Nanobody variants modelled against an AsnC family transcriptional regulator from Halobacteria

Target sequence: MVEAYVMITAAAGTARTVAETISELDEVSRARIIAGEFDIIAEVEAASNQELLSVVTEDIQSIENVGHTRTCIVLE

Starting nanobody, numbered sequentially like the target: EVQLVESGGGLVQAGGSLRLSCAASGFALRLVNSYWYRQAPGKEREWVAAIYAKGGIYYADSVKGRFTISRDNSKNTVYLQMNSLKPEDTAVYYCNVKARVSVFEKESYWGQGTQVTVSS

Modelled complex:
């Protein structure tokens, strides 16, 4: 399994709805609303780097009101 | 109350087969991702196989082609069919699920494990 933290920006006033949608993804174990440059941090688990890329680009980035994402892969 | 009970472990000769079962109570396995992990003595617990709520199935490279994960929703049970067993497969095998505890969070639940011993 590959673990990652994905930081996500959301359109103003939409962070909770976006976080709820992200939390429904099979690969997402937790989503939290945060303050700062990003609005949401998601904990993601995937079977491979290929699946992780697919989750970010096809499932997360396609959600309405999602802006920018940044992926940090867990090494230890 | 969430409970997972593994069974089907035992002693088997190399090249043999075993079928592990994980019976769940307190929630429906069709709604969660289910996983098999294993831990050999002196090693870290390692992921073996996954079956997602929506049906996606994945395996660790070390078991591909030899192990098959499946789910029977009517019996609320996840299985691991283990074929062509090797001494390196000797471990305690754990069932794991990630079940929703809030809108934003899932938690891991673990069984107590079942011992698999493969003799040469």
């Amino acid at each position: 399994m590959v673990e990652a933290y994905v930081m996500i920006t959301a359109a103003a006033g939409t962070a909770r709805t976006v976080a709820e949608t992200i939390s429904e993804l099979d690969e997402v174990s937790r989503a939290r609303i945060i303050a700062g440059e990003f609005d949401i941090i998601a904990e993601v688990e995937a079977a491979s780097n290929q699946e992780l890329l697919s989750v970010v680009t096809e499932d997360i980035q396609s959600i309405e009101n999602v802006g920018h994402t940044r992926t940090c892969i867990v090494l230890e | 109350e969430v409970q997972l009970v593994e069974s089907g472990g035992g002693l088997v000769q190399a090249g043999g087969s075993l079928r592990l079962s994980c019976a769940a109570s307190g929630f429906a396995l069709r709604l969660v991702n289910s996983y098999w992990y294993r831990q050999a003595p002196g090693k870290e617990r390692e992921w073996v196989a996954a079956i997602y709520a929506k049906g996606g199935i994945y395996y660790a490279d070390s078991v591909k082609g030899r192990f098959t994960i499946s789910r029977d929703n009517s019996k609320n049970t996840v299985y691991l069919q283990m074929n062509s067993l090797k001494p390196e497969d000797t471990a305690v095998y754990y069932c794991n699920v990630k079940a929703r505890v809030s809108v934003f969070e899932k938690e891991s639940y673990w069984g107590q494990g079942t011992q698999v011993t493969v003799s040469s």

All structures and effects on binding were computed, and none was measured.

The first mutant carried L31D in the nanobody's CDR1, where Leu31 had no steady contact with the target. It was a better predicted binder and became the working design. Asp31 made no steady contact either, but nanobody Lys54 gained a hydrogen bond to the backbone of target Glu24, so the benefit may have been indirect.

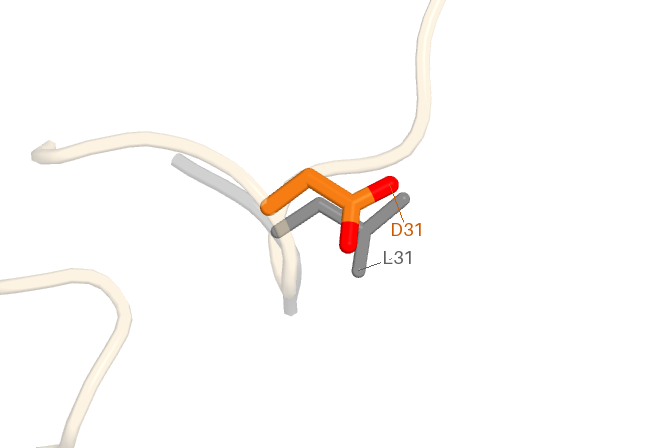
L31D, with no target residue near enough to draw; close-ups show old side chains in gray, new ones in orange and target residues in blue. Throughout, dashed lines are the polar contacts of just the one model drawn; some don't hold up in repeat predictions, and the text doesn't count them.

Y35N in CDR1 was paired with Y58F in CDR2. Tyr35 had grazed target Met1 and Glu45, while Tyr58 lay against target Ala47 and Glu51 and hydrogen-bonded to the latter. By the model, this mutant was less likely to bind. Asn35 only brushed Met1, and nanobody Tyr52 no longer rested on Glu51. Phe58 kept its packing but lacked the hydroxyl for the hydrogen bond, a plausible cost that could not be separated from that of Y35N.

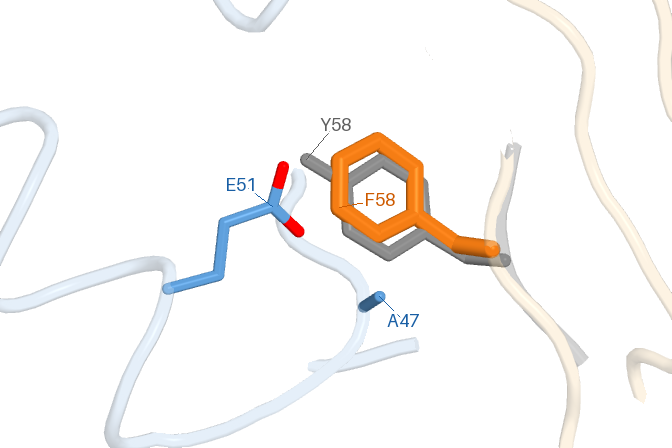
Y58F beside target Ala47 and Glu51.

K54N and K98T replaced two lysines. Lys54 in CDR2 had hydrogen-bonded to target Glu24 and Asp26, and Lys98 in CDR3 had formed a salt bridge with target Glu45. The result was a far poorer predicted binder that could not be placed reliably on the target. Removing two positive charges from an acidic surface was a likely cause.

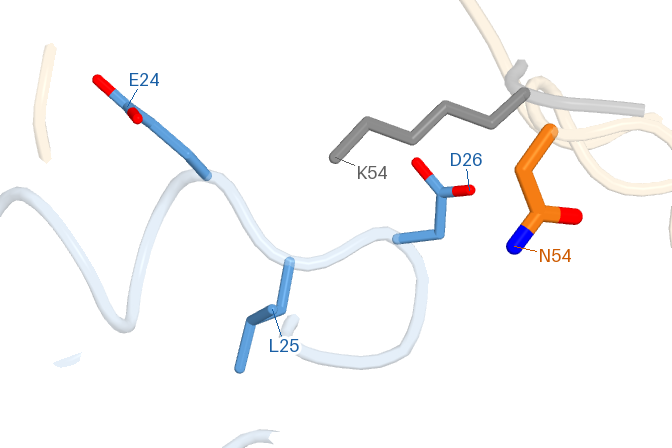
K54N beside target Glu24, Leu25 and Asp26.

The next mutant combined Y52K in CDR2 with K106F in CDR3. Tyr52 had covered target Asp26, Glu27 and Glu51, hydrogen-bonding to the last, and Lys106 had bonded to the backbone of target Leu25, Asp26, Val28 and Ser29. Binding became much less likely, by the model, and no dependable complex emerged. Either the loss of the ring at 52 or the loss of the hydrogen-bonding amine at 106 could have been responsible.

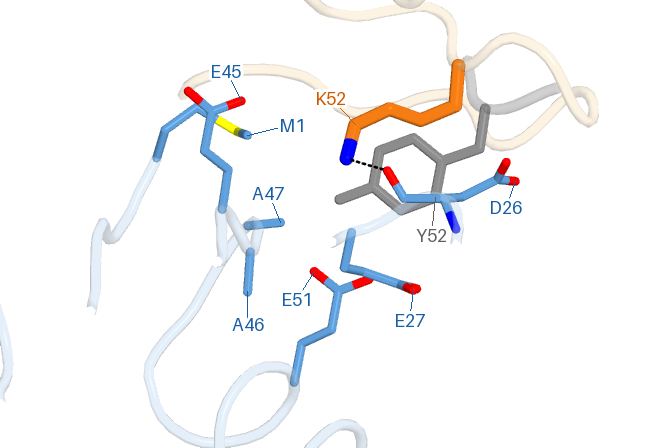
Y52K among target Met1, Asp26, Glu27, Glu45 and Glu51.

E105P altered a CDR3 glutamate that lay against target Arg30 in a salt bridge. This mutant was a much poorer predicted binder, with an uncertain binding position. Proline removed the charge and may also have distorted the backbone between nanobody Phe104 and Lys106, both of which paired with a target strand.

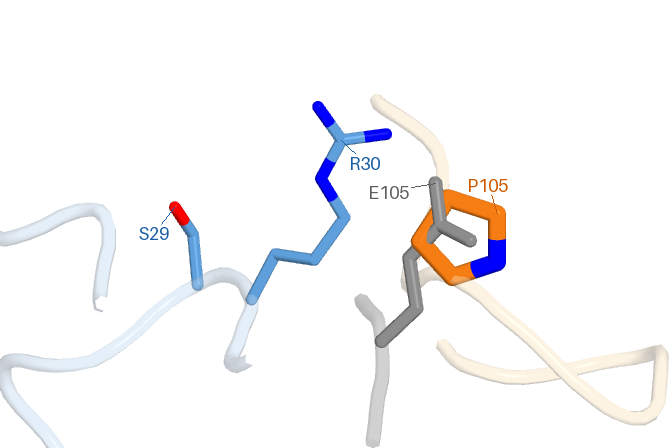
E105P laid onto the working design's pose, near target Ser29 and Arg30.

Y35L and Y52W were introduced together, at the tyrosine that grazed target Met1 and Glu45 and the one that covered target Asp26, Glu27 and Glu51. The model rated this mutant more likely to bind, and it became the working design. Leu35 settled against Met1, and Trp52 reached Met1 too while keeping the tyrosine's contacts, including the hydrogen bond. Better nonpolar cover of the methionine may have helped, although neither replacement was tested alone.

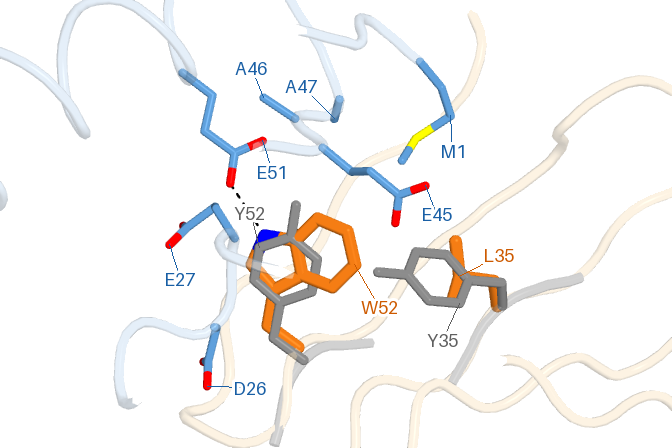
Y52W and Y35L among target Met1, Asp26, Glu27, Glu45 and Glu51.

Y58K and K106R changed the tyrosine at target Ala47 and Glu51 and the lysine bound to the backbone of the target's Leu25 loop. The pair gave a far poorer predicted binder with no trustworthy placement. Lys58 offered a charge complementary to Glu51 but gave up the ring, and arginine may have fitted the loop less well.

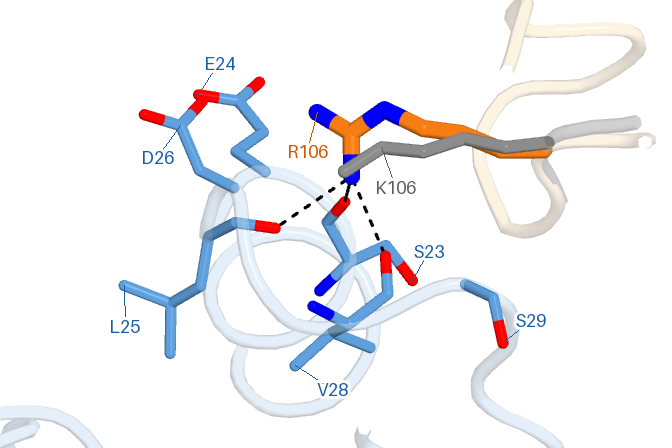
K106R beside target residues Ser23 to Asp26, Val28 and Ser29.

Y58H and K106T replaced the same two residues, again starting from those contacts. This mutant was less likely to bind, by the model. His58 preserved both the packing and the hydrogen bond to target Glu51. Thr106 held target Ser29 but lost the bonds to Leu25, Asp26 and Val28, suggesting that it was too short to reach the loop.

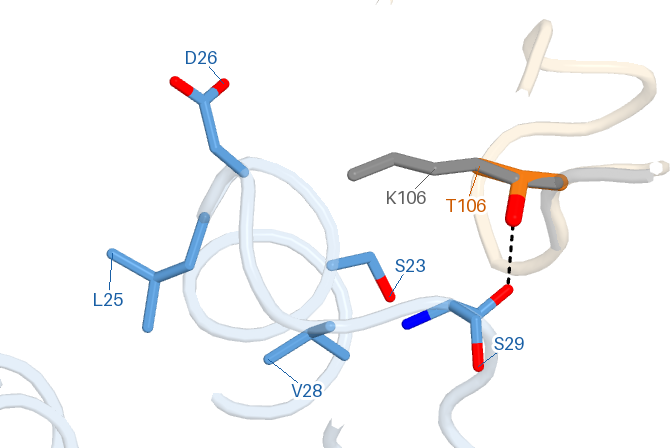
K106T beside target Ser23, Leu25, Asp26, Val28 and Ser29.

Y58M alone replaced the ring that touched target Ala47 and hydrogen-bonded to Glu51. It produced a much poorer predicted binder. Met58 retained only Ala47, and nanobody Trp52 lost its contact with target Glu27. A flexible, nonpolar chain apparently could not substitute for a ring with a hydrogen-bond donor.

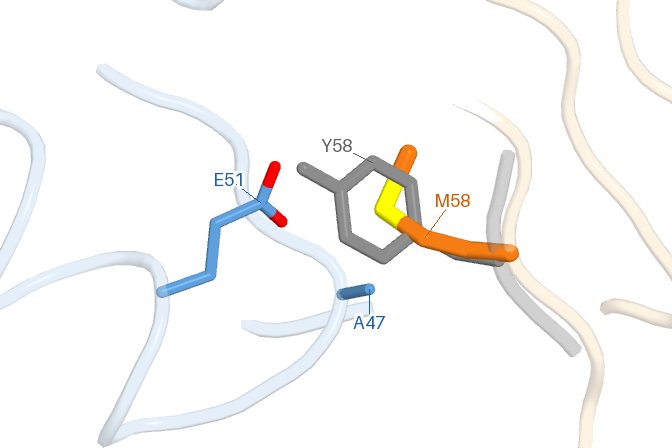
Y58M beside target Ala47 and Glu51.

K54N was then combined with E105W. In the current working design, Lys54 bonded to the backbone of target Glu24 and formed a salt bridge with Asp26, while Glu105 rested against target Arg30. By the model, the mutant was far less likely to bind. Asn54 still hydrogen-bonded to Asp26 but lost the salt bridge and the Glu24 bond, and Trp105 stayed against Arg30. Nanobody Trp52 and Lys106 also lost packing with target Glu27 and Ser29, respectively. Weaker charge complementarity at either replaced position may have contributed.

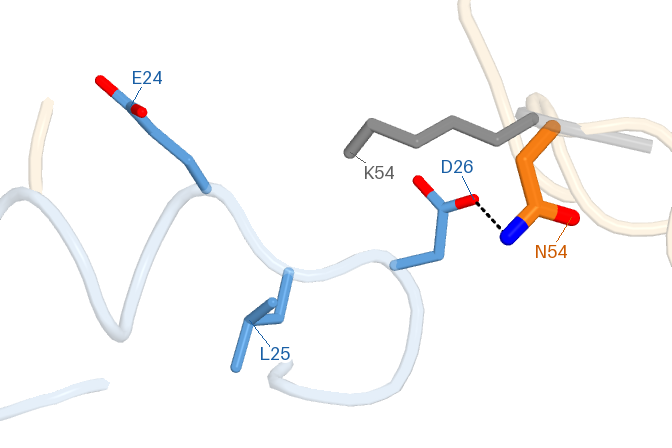
K54N with target Glu24, Leu25 and Asp26.

A53R in CDR2 accompanied Y58K. Ala53 had only skimmed target Asp26, whereas Tyr58 engaged target Ala47 and Glu51. The mutant was a far poorer predicted binder, and its position on the target was unresolved. Two added positive charges were thus not enough on this acidic surface, perhaps because the ring at 58 was gone or Arg53 crowded the interface.

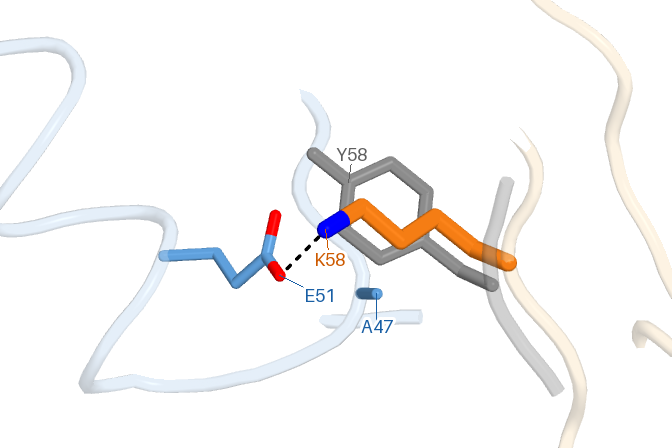
Y58K beside target Ala47 and Glu51.

K106R was next made by itself, at the lysine that bonded to the backbone of target Leu25, Asp26, Val28 and Ser29. It left the nanobody less likely to bind, by the model. Arg106 gained a salt bridge with Asp26 and kept the bonds to Val28 and Ser29, but lost those to the Leu25 and Asp26 backbone. Lysine's compact amine probably suited the cluster of backbone carbonyls better than a broad, flat guanidinium group.

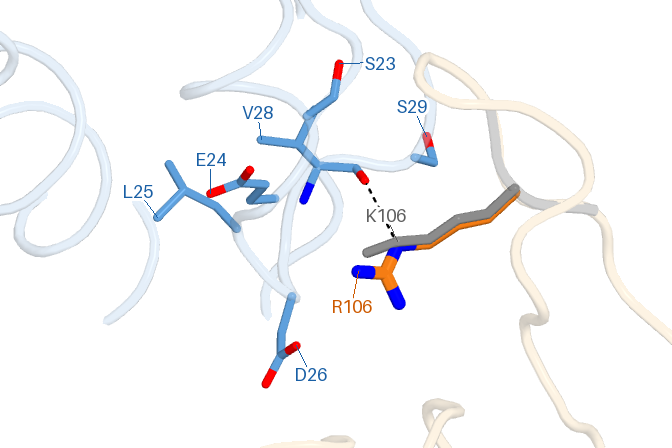
K106R with target residues Ser23 to Asp26, Val28 and Ser29.

L29F and V32A changed two CDR1 residues that had no steady target contact. Together they yielded a better predicted binder, which was kept as the working design. Neither new residue engaged the target steadily. Nanobody Lys98 gained packing against target Glu45, while Trp52 lost packing against target Glu51 but kept its hydrogen bond. These small shifts did not clearly explain the gain.

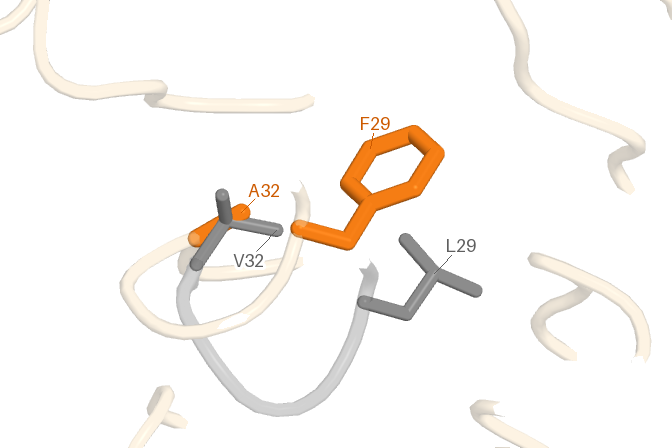
L29F and V32A, with no target residue near enough to draw.

N33R in CDR1 was paired with R100Q in CDR3. Asn33 had hydrogen-bonded to the backbone of target Asp26, and Arg100 to that of target Ser23. The model judged this mutant much less likely to bind. Arg33 bonded widely, to target Asp26, Glu27, Ser29 and Glu45, but Gln100 hardly reached Ser23. Among other rearrangements, nanobody Lys54 lost its bond to target Glu24, and Lys106 exchanged its Asp26 bond for one to Ser23. The new contacts may have come at the expense of better-placed ones.

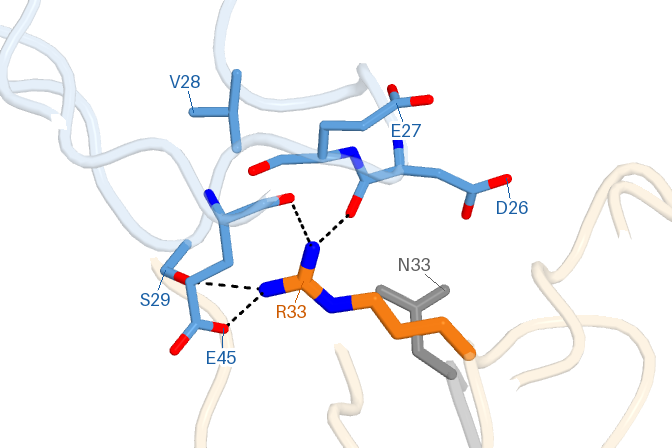
N33R among target residues Asp26 to Ser29 and Glu45.

W52Y was combined with K106R. Trp52 had covered target Asp26 and Glu27 and hydrogen-bonded to Glu51, while Lys106 held the backbone of the target's Leu25 loop. This was a poorer predicted binder. Tyr52 kept the packing but bonded to the backbone of target Glu45 instead of to Glu51. Arg106 formed a salt bridge with Asp26 and lost the backbone bonds to Leu25, Asp26 and Val28. Since K106R had been unfavorable alone, the contribution of W52Y remained unclear.

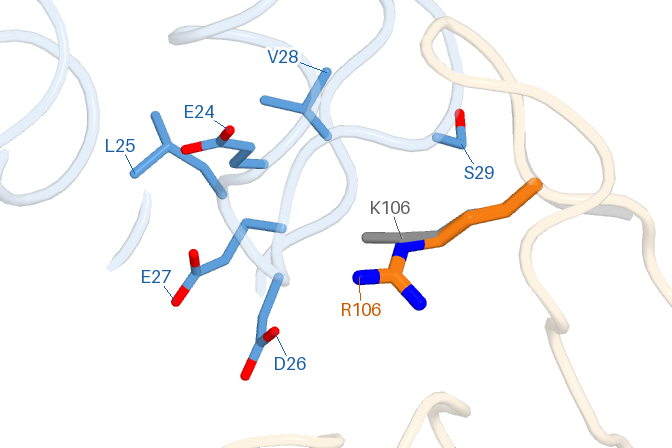
K106R beside target residues Glu24 to Ser29.

F104W enlarged a CDR3 ring that lay against Arg16, Ala19 and Glu20 of a target helix, at a position whose backbone paired with target Ala31. The mutant was less likely to bind, by the model. Trp104 kept all these contacts, but neighboring Val103 lost its contact with target Glu20, suggesting that the bulkier ring displaced the loop.

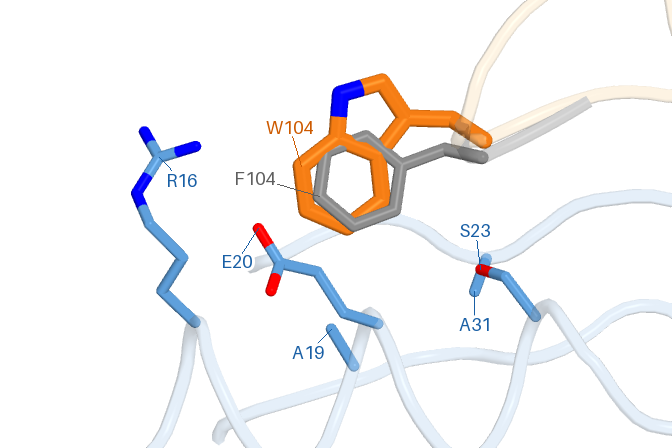
F104W among target Arg16, Ala19, Glu20, Ser23 and Ala31.

The best design overall carried L29F, L31D, V32A, Y35L and Y52W. It was a far better predicted binder than the starting nanobody and had a confidently modelled interface.

Final sequence: EVQLVESGGGLVQAGGSLRLSCAASGFAFRDANSLWYRQAPGKEREWVAAIWAKGGIYYADSVKGRFTISRDNSKNTVYLQMNSLKPEDTAVYYCNVKARVSVFEKESYWGQGTQVTVSS

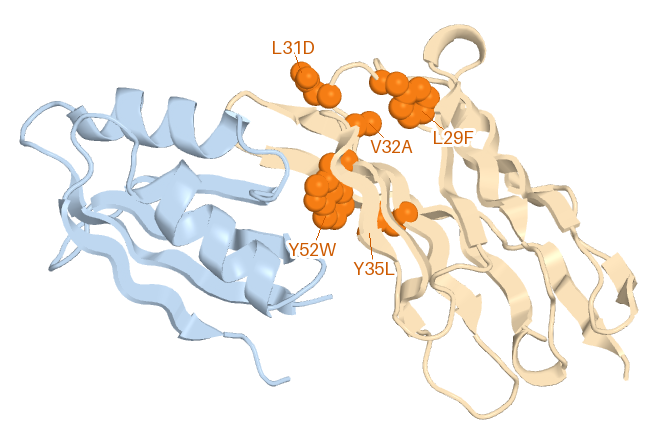
The final complex, with the target in pale blue, the nanobody in pale orange and side chains that differ from the start as orange spheres.

The predictions favored a nanobody that met the target's acidic loop and adjoining strand with precisely placed hydrogen-bond donors. In CDR3, they preferred Lys106 for the backbone of target Leu25, Asp26 and Val28, Glu105 opposite target Arg30, and a ring no larger than Phe104 against the helix. In CDR2, they favored Tyr58, a ring able to hydrogen-bond to target Glu51, and the aromatic Trp52 over target Asp26 and Glu27, together with nonpolar Leu35 from CDR1 at target Met1. Lys54 and Asn33 at target Asp26, Lys98 at target Glu45 and Arg100 at target Ser23 completed the polar contacts, although these were only replaced in pairs. CDR1 positions outside the interface also offered predicted gains. The model disfavored proline at 105, nonaromatic residues at 58, arginine at 106 and mutants that removed the interface lysines, and added positive charge did not make up for a lost fit.